# Antibody contacts on an ArsR family regulator

The site on this ArsR family transcriptional regulator, from a Chloroflexota bacterium, posed a mixed chemical problem. Leucines and aromatic rings lay among acids, amides and arginines, so an antibody Fv had to cover nonpolar surface while leaving the neighbouring polar groups with partners or access to water.

Target sequence: MLAEDFLDDLCPRVRPLVAHILSCGCGCAALDLFQNRPRTWNETADIAYHLQQPTEEVIQDLNLLADLGVIDRRDSLGMTFYRLTEDKEILQALDQYWTSREVWRARWQETRVALEL

Starting Fv: VH: DVQLQESGPSLVKPSQTLSLTCSVTGDSIKYTAWSWIRKFPGNRLEYMGYVYSNGFTDYNPSLKSRISITRDTSKNQYYLDLNSVTTEDTATYYCANDNLDYWGQGTLVTVSA VL: DIVLTQSPATLSVTPGNSVSLSCRASQSVYFALHWYQQKSHESPRLLIKARSTLMSGIPSRFSGSGSGTDFTLSINSVETEDFGMYFCQQSYLDPVTFGGGTKLEIK

A model of the two together, with the target as the first chain:
Amino acid sequence: MLAEDFLDDLCPRVRPLVAHILSCGCGCAALDLFQNRPRTWNETADIAYHLQQPTEEVIQDLNLLADLGVIDRRDSLGMTFYRLTEDKEILQALDQYWTSREVWRARWQETRVALEL
Amino acid sequence: DVQLQESGPSLVKPSQTLSLTCSVTGDSIKYTAWSWIRKFPGNRLEYMGYVYSNGFTDYNPSLKSRISITRDTSKNQYYLDLNSVTTEDTATYYCANDNLDYWGQGTLVTVSA
Amino acid sequence: DIVLTQSPATLSVTPGNSVSLSCRASQSVYFALHWYQQKSHESPRLLIKARSTLMSGIPSRFSGSGSGTDFTLSINSVETEDFGMYFCQQSYLDPVTFGGGTKLEIK
């Protein structure tokens, strides 16, 4: 089962987002952070700390997600904060992504092992 | 490997301020949110609030006029002050990290004349 | 505030049998529902985060399911070490709230 088949089941609005995440891989870690407390504001340095990544690289990923409408961005008192969107279509698509990711990863791993035999 | 430990008095008189300390080892409180939760007699849990990076706080609205959560990053400690306590504030108080996957042992505080 | 209603309040079970504990939210919390175990004189222990993710070190006989407003914690083949209190908790909307708990006890 290829990643393209999984993408066809997604809402057309969020399909480009998920396709980008799957091709890049860098956005997955940031999204996973927001899963536990979707509507809590997270400051950039805290996100970088959780991800164990340089702040500069985290900002790039966060700005992409914000531009795609996946997360909200707010500047206050010289700091930038992020939280997951309230958009129901995006939340439902992210829920499908997190649920399907484990299945897709397992099937991808099986395919790779079979090809090496 | 993160450990949290509550400390403070076990008995407080009505109308006084309940003050507790959480000492954290194995992680820095400089980043992320650090929480206080209490468990009343009868097994009801209440999330009280947190202190966040840069000293920002968010409190349960039910406590907002009475609660203060502060921190001292040089000691890696954060604190709970609950003003004007009554016997209804008798509970076991816990400190915990932002995701609530690490908790202190809890400290019973009794409010009694 | 989002109210979490757990049922039943007490569940008596013979070791070896399987059980399901219910948590119902007053509004959708999507995937932001978590399960804790608390034994006598211990702190709460996170078992399952985000509806169904089993925490490291938690036995595979524990599982979580559900969505939106209705969530279930399942324990397959209950062992004597599983007796105690179980709480659900939501983190979708502040303030964080907990359910009233289910006491799992030996029959």
């Amino acid at each position: 089962m290829l990643a393209e088949d999984f993408l066809d089941d997604l809402c057309p609005r969020v399909r480009p987002l998920v396709a980008h995440i799957l091709s890049c891989g860098c956005g997955c870690a940031a999204l996973d952070l927001f899963q536990n407390r979707p509507r809590t504001w997270n400051e950039t340095a805290d996100i970088a700390y959780h991800l164990q990544q340089p702040t500069e690289e985290v900002i790039q990923d966060l700005n992409l997600l914000a531009d795609l409408g996946v997360i909200d961005r707010r500047d206050s008192l010289g700091m930038t904060f992020y939280r997951l969107t309230e958009d129901k279509e995006i939340l439902q698509a992210l829920d499908q992504y997190w649920t399907s990711r484990e299945v897709w990863r397992a099937r991808w791993q099986e395919t790779r092992v079979a090809l090496e035999l | 490997d993160v450990q949290l430990q509550e400390s403070g008095p076990s008995l407080v008189k009505p109308s006084q301020t309940l003050s507790l300390t959480c000492s954290v080892t194995g992680d820095s409180i400089k980043y992320t949110a650090w929480s206080w939760i209490r468990k009343f007699p009868g097994n009801r849990l209440e999330y009280m609030g947190y202190v966040y990076s840069n000293g920002f706080t968010d409190y349960n609205p039910s406590l907002k006029s009475r609660i203060s959560i502060t921190r001292d990053t040089s000691k890696n400690q954060y604190y709970l002050d609950l003003n004007s306590v009554t016997t209804e504030d008798t509970a076991t108080y816990y400190c915990a990290n932002d995701n609530l996957d690490y908790w202190g042992q809890g400290t019973l505080v009794t409010v009694s004349a | 505030d989002i109210v979490l209603t757990q049922s039943p309040a007490t569940l008596s079970v013979t070791p070896g049998n399987s059980v399901s504990l219910s948590c119902r939210a007053s509004q959708s919390v999507y995937f932001a529902l978590h399960w804790y175990q608390q034994k006598s004189h211990e702190s709460p222990r996170l078992l399952i985060k985000a509806r169904s993710t089993l925490m490291s070190g938690i036995p595979s006989r524990f599982s979580g399911s559900g969505s939106g407003t209705d969530f279930t914690l399942s324990i397959n083949s209950v062992e004597t070490e599983d007796f105690g209190m179980y709480f659900c908790q939501q983190s979708y909307l502040d303030p964080v709230t907990f359910g009233g708990g289910t006491k799992l006890e030996i029959k």

All structures were computed, and the effect of each sequence change was inferred from those predictions rather than measured. Binder residues are marked HC (heavy chain) or LC (light chain), and unmarked residues belong to the target. Numbering is sequential along each chain and follows no antibody scheme. Each step was compared with the template, meaning the best design up to that point.

## The target's central loop and its flanks

Step 1 changed HC Y to S at position 52, N to M at 54 and F to Q at 56, with LC S to Y at 91. Relative to the starting template, predicted binding deteriorated sharply. HC Y52 had hydrogen-bonded to D46 and the W41 backbone, and the three HC residues together had covered M79 and F81. LC S91 had bonded to the N36 backbone beside the central loop, R37 to W41. The variant could not be placed reliably, so lost aromatic cover and crowding at the loop were only possible causes.

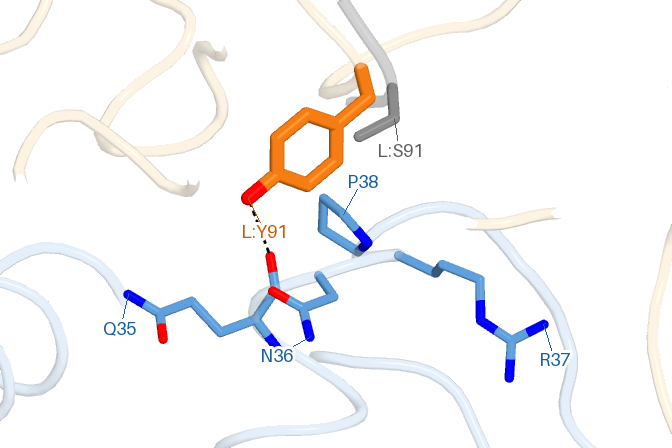
LC S to Y at position 91 beside target Q35, N36, R37 and P38, with the old side chain gray, the new one orange and target residues blue. In every panel, a dashed line is a polar contact in that particular model; the text goes by what most predictions agree on, which may be fewer bonds.

Under step 2, HC S to V at position 28 with LC F to Y at 31 and D to Y at 94, modelled binding was far worse. LC F31 had rested against Q35, P38, L84, D95 and W98, whereas the other two only grazed the target. No dependable arrangement emerged, though a hydroxyl may have been costly to bury in that largely nonpolar patch.

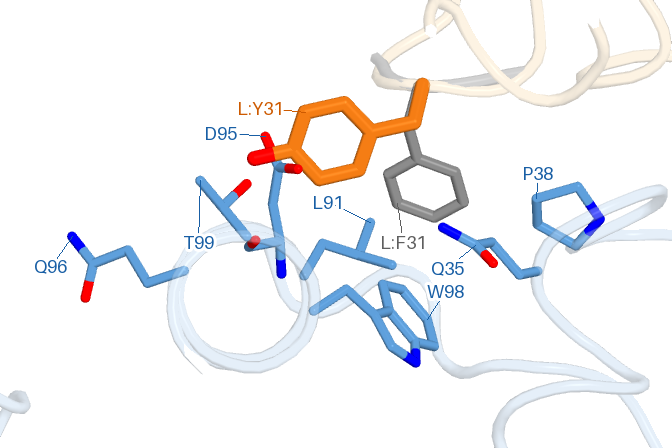
LC F to Y at position 31, laid onto the template's pose near target Q35, P38, D95 and W98.

For step 3, HC Y to H at position 31 with LC R to P at 51 and S to L at 91, predicted affinity fell steeply. The substitutions removed the HC tyrosine lying against Y49, the LC arginine paired with D95 and the LC serine bonded to N36. With the new geometry uncertain, their effects could not be separated.

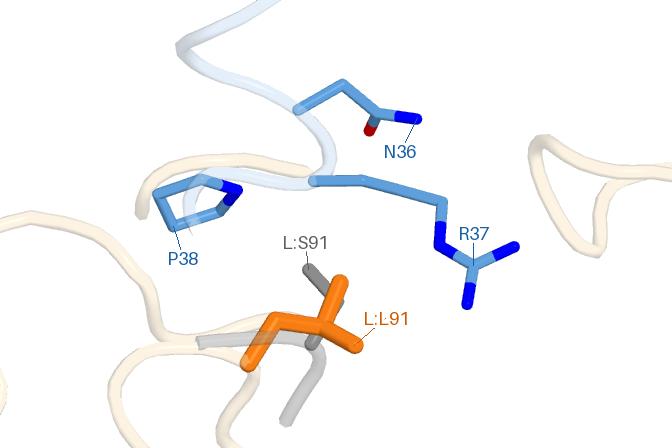
LC S to L at position 91 with target N36, R37 and P38.

## The helical face around target L91 and W98

Step 4 combined HC T to G at position 32 with LC F to W at 31 and Y to L at 92, and predicted binding improved. LC W31 reached L91 and L94 as well as Q35, L84, D95 and W98, suggesting that the broader indole covered this face more fully. HC G32 exchanged contact with H50 for a backbone hydrogen bond to D46, while LC L92 retained little of the tyrosine's contact with P38 and R39. HC S53 and HC D98 also lost hydrogen bonds. No substitution could be credited alone, and all three entered the template.

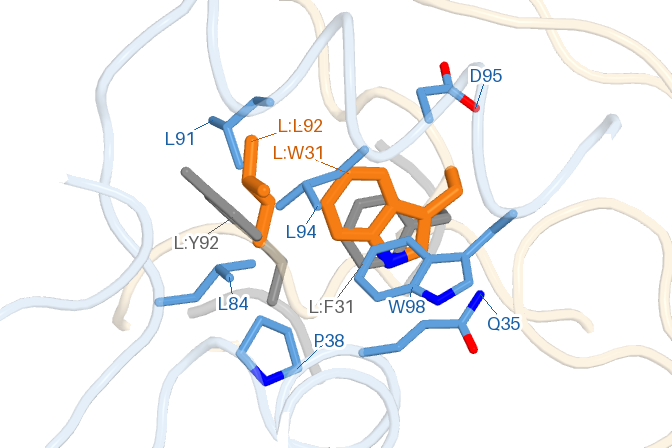
LC F to W at position 31 and Y to L at 92, with target Q35, P38, L91, L94 and W98.

Under step 5, HC L to V at position 100 with LC R to N at 51 and L to M at 92, computed binding was essentially unaffected. LC N51 gave up the D95 salt bridge and a hydrogen bond to T99, LC M92 settled against P38, and HC V100 brushed R37. Either the salt bridge mattered little or new packing offset its loss. The template was kept.

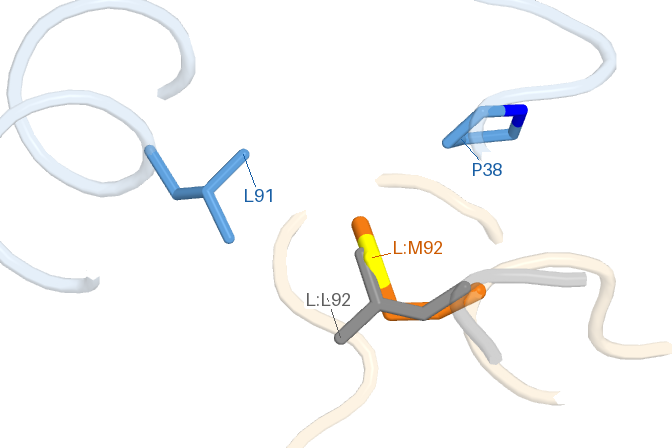
LC L to M at position 92 with target P38 and L91.

For step 6, HC N to D at position 99 with LC W to R at 31, L to A at 93 and D to E at 94, expected affinity dropped greatly. HC N99 had touched N36, and LC L93 and LC D94 had made little contact. No credible complex was predicted, plausibly because a flexible, charged arginine was a poor replacement for an indole among leucines.

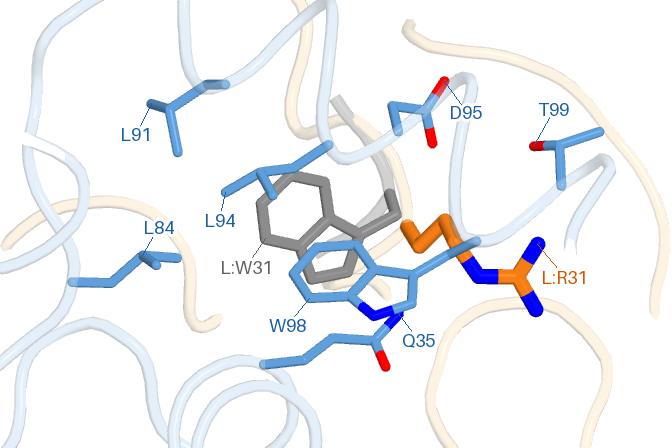
LC W to R at position 31 with target L84, L91, L94, D95 and W98.

Step 7 changed HC N to K at position 54, with LC Y to F at 30 and W to F at 31, and modelled binding deteriorated. HC K54 still met M79, and LC F30 added K88 to its neighbours, but LC F31 no longer reached L94. This fitted a preference for the larger ring without isolating it.

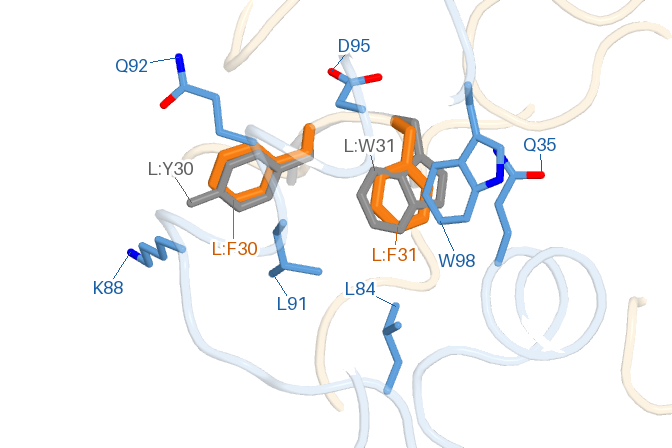
LC W to F at position 31 and Y to F at 30, with target L84, K88, L91, Q92 and W98.

## The polar stretch from target N36 to H50

Under step 8, HC G to N at position 32 and N to Y at 99 with LC L to H at 93 and V to D at 96, predicted binding was about the same. HC N32 added a hydrogen bond to H50, HC Y99 extended from N36 to R37 and H50, and LC D96 formed a salt bridge with R37. LC H93 stayed clear of the target. The cost of stripping water from polar groups may have cancelled these gains, and nothing was carried forward.

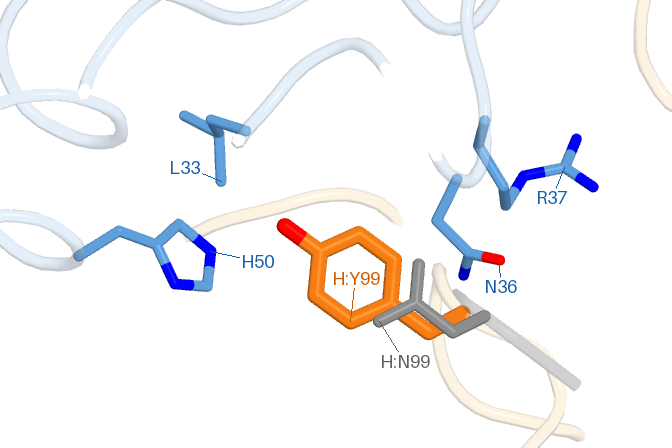
HC N to Y at position 99 with target L33, N36, R37 and H50.

For step 9, HC S to N at position 53 with LC K to H at 49 and S to Q at 91, computed affinity fell. HC N53 and LC H49 gained hydrogen bonds to D46 and N36 respectively, while LC Q91, like the serine in this template, only skimmed P38 and R39. Elsewhere HC Y31 left D46 and Y49, and HC G32 lost its bond to D46, which may have outweighed the additions.

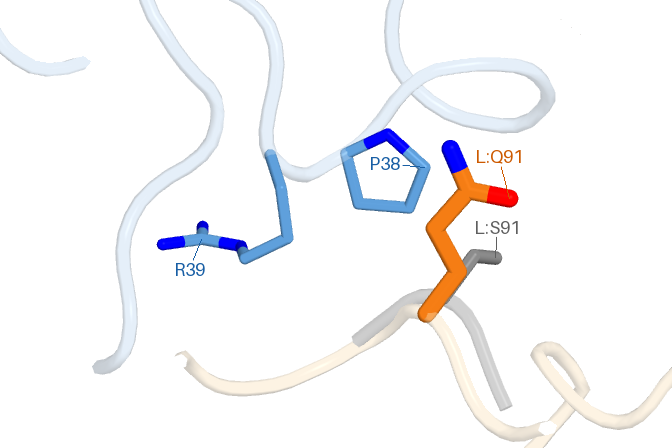
LC S to Q at position 91 with target P38 and R39.

Step 10 changed HC Y to P at position 52, F to E at 56 and D to W at 98, and predicted binding persisted roughly unchanged. HC P52 surrendered the tyrosine's bonds to E43 and D46 and its contact with F81, and HC E56 remained peripheral. HC W98 traded a salt bridge with R37 for a backbone hydrogen bond and lay along R37, T40 and N42, perhaps compensating. The template stood.

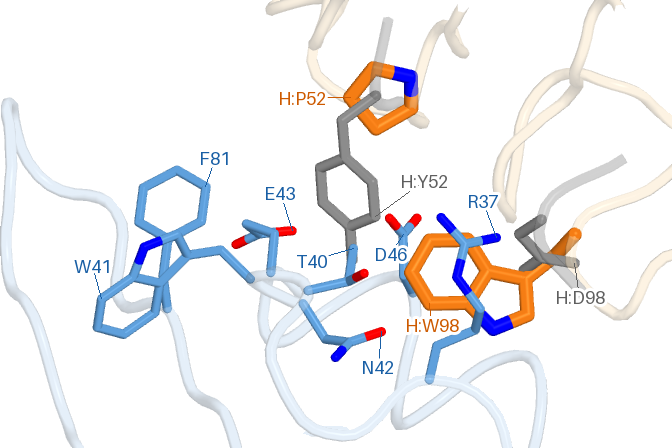
HC Y to P at position 52 and D to W at 98, with target R37, T40, N42, D46 and F81.

Under step 11, HC A to P at position 33, Y to F at 52 and D to S at 98 with LC V to L at 96, modelled binding was better. HC F52 kept F81 but shed the tyrosine's hydrogen bonds, while neighbouring HC S53 gained one to E43. R37 lost its salt bridge to HC D98, instead bonding to the HC S98 backbone and resting against the longer LC L96. HC P33, like the alanine, hardly met it. A better fit around R37 and E43 was a plausible reason, and all four substitutions joined the template.

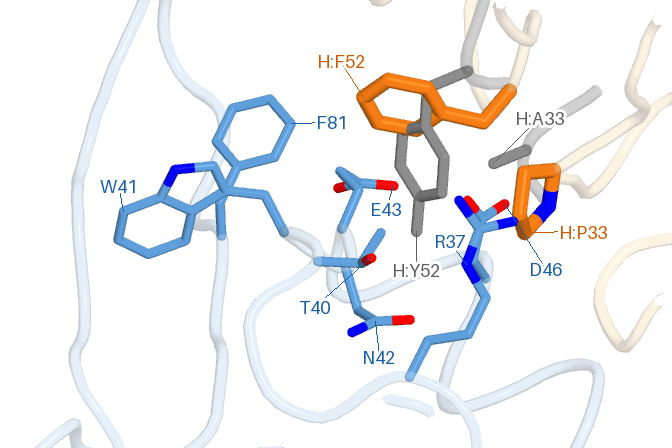
HC Y to F at position 52 and A to P at 33, with target R37, E43, D46 and F81.

## Both sides of target P38, and the Y49 edge

For step 12, HC S to T at position 53 with LC Y to H at 30, W to F at 31 and L to F at 93, predicted affinity fell far below the template's. LC F31 lacked the tryptophan's contact with L94 and its hydrogen bond to the Q35 backbone, which a phenyl ring cannot donate. LC H30 lost Q92, LC F93 left R39, and HC T53 no longer bonded to E43. LC L92 and LC D94 also lost bonds to the central loop, so the damage appeared widespread.

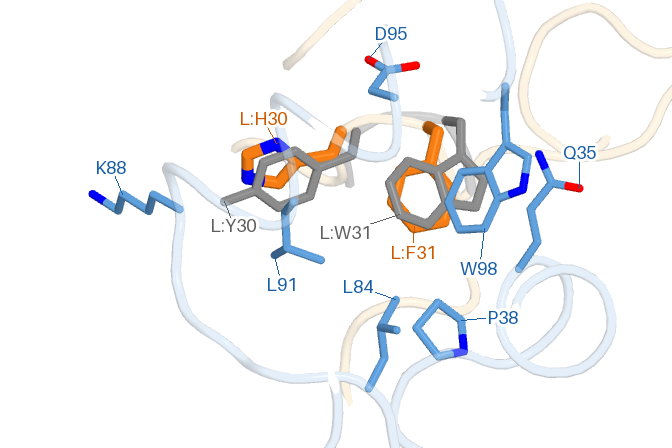
LC W to F at position 31 and Y to H at 30, with target Q35, P38, L91 and W98.

Step 13 changed HC S to G at position 28 and Y to F at 50, with LC R to D at 51 and D to S at 94, and computed binding deteriorated severely. HC S28 had been marginal and HC Y50 had touched T40, while LC R51 and LC D94 had formed salt bridges with D95 and R37. The variant's placement was unresolved. Since asparagine had been tolerated at LC position 51, repulsion from D95 or loss of the R37 pairing seemed likelier causes than removal of the arginine alone.

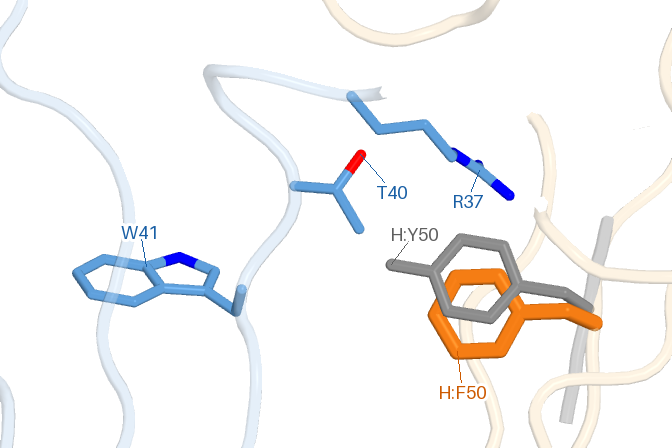
HC Y to F at position 50, laid onto the template's pose near target R37, T40 and W41.

Under step 14, HC Y to P at position 31 with LC A to P at 32 and L to P at 96, expected binding was much worse. HC P31 abandoned most of the tyrosine's spread over A45, D46 and Y49, and LC P96 lost R37, although LC P32 still met P38. HC D27 and HC S53 lost hydrogen bonds too, suggesting that proline's rigid backbone disturbed the surrounding loops.

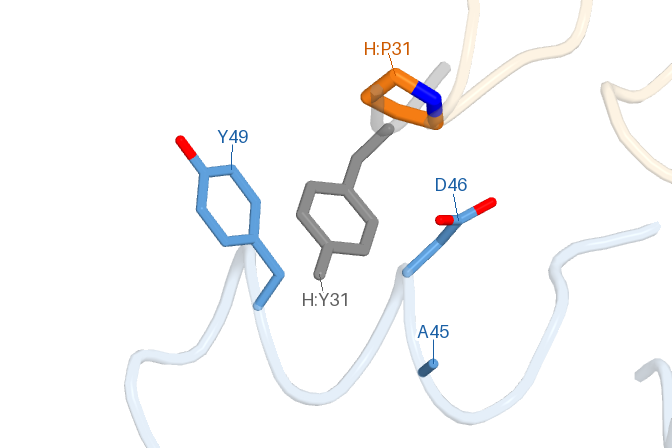
HC Y to P at position 31 with target A45, D46 and Y49.

For step 15, HC P to Q at position 33 with LC W to H at 31 and D to S at 94, modelled affinity fell sharply. No trustworthy structure resulted. HC P33 had made little contact, but the smaller, more polar histidine probably covered the leucines poorly, and serine could not replace the charge of LC D94 opposite R37.

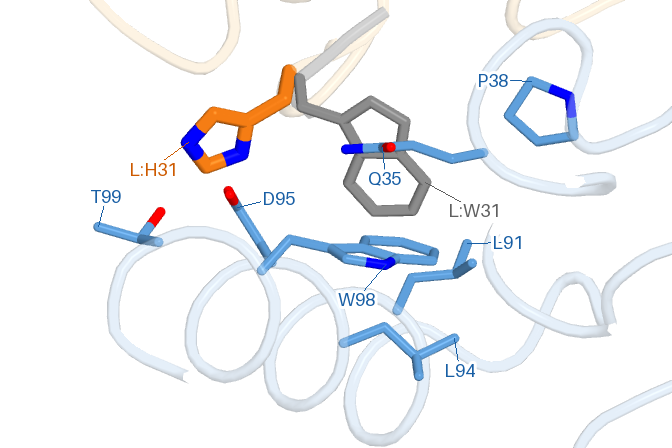
LC W to H at position 31, laid onto the template's pose near target Q35, L91, L94 and W98.

Step 16 changed LC Y to Q at position 30, A to I at 32, S to I at 91 and L to A at 93, and predicted binding deteriorated greatly. LC I91 lost the serine's bond to the N36 backbone, LC Q30 lost Q92, and LC I32 and LC A93 made only glancing contact with P38 and R39 respectively. Branched side chains in place of small ones may have held the central loop away.

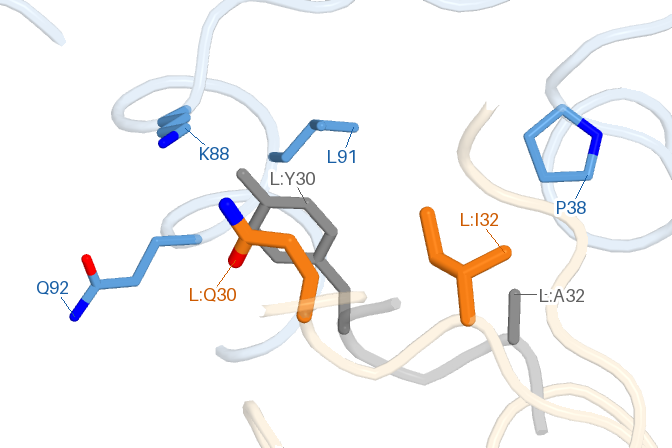
LC Y to Q at position 30 and A to I at 32, with target P38, K88, L91 and Q92.

## The whole interface

The best design was the step 11 template, carrying HC G32, P33, F52 and S98 together with LC W31, L92 and L96. It was predicted to bind far better than the start, with moderate confidence in its interface.

Final Fv: VH: DVQLQESGPSLVKPSQTLSLTCSVTGDSIKYGPWSWIRKFPGNRLEYMGYVFSNGFTDYNPSLKSRISITRDTSKNQYYLDLNSVTTEDTATYYCANSNLDYWGQGTLVTVSA VL: DIVLTQSPATLSVTPGNSVSLSCRASQSVYWALHWYQQKSHESPRLLIKARSTLMSGIPSRFSGSGSGTDFTLSINSVETEDFGMYFCQQSLLDPLTFGGGTKLEIK

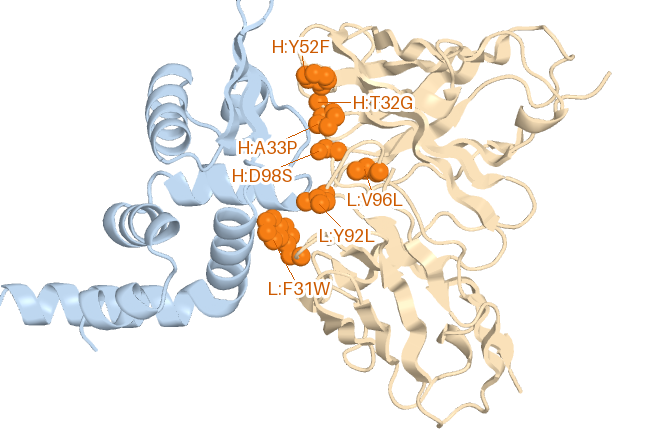
The final complex, with the target pale blue, the binder pale orange and side chains that differ from the start as orange spheres.

Because substitutions always came in groups, preferences at single positions remained inferences. The predictions favored tryptophan at LC position 31, spanning L84, L91, L94 and W98 and bonding to the Q35 backbone. At the central loop they favored small residues at LC positions 32 and 91, with an aspartate at LC 94 and a leucine at LC 96 to meet the charge and nonpolar stem of R37. On the other flank, the preferred design set HC Y31 against Y49, HC F52 and HC F56 around F81, and the small polar HC S53 beside E43 and D46, although the rings at HC 52 and 56 were replaceable in one combination.

The predictions disfavored combinations that put smaller or charged residues at LC 31, bulk at LC 91, an acid opposite D95, or proline in place of HC Y31 and LC L96. Extra hydrogen bonds and salt bridges were not by themselves a sign of better predicted binding.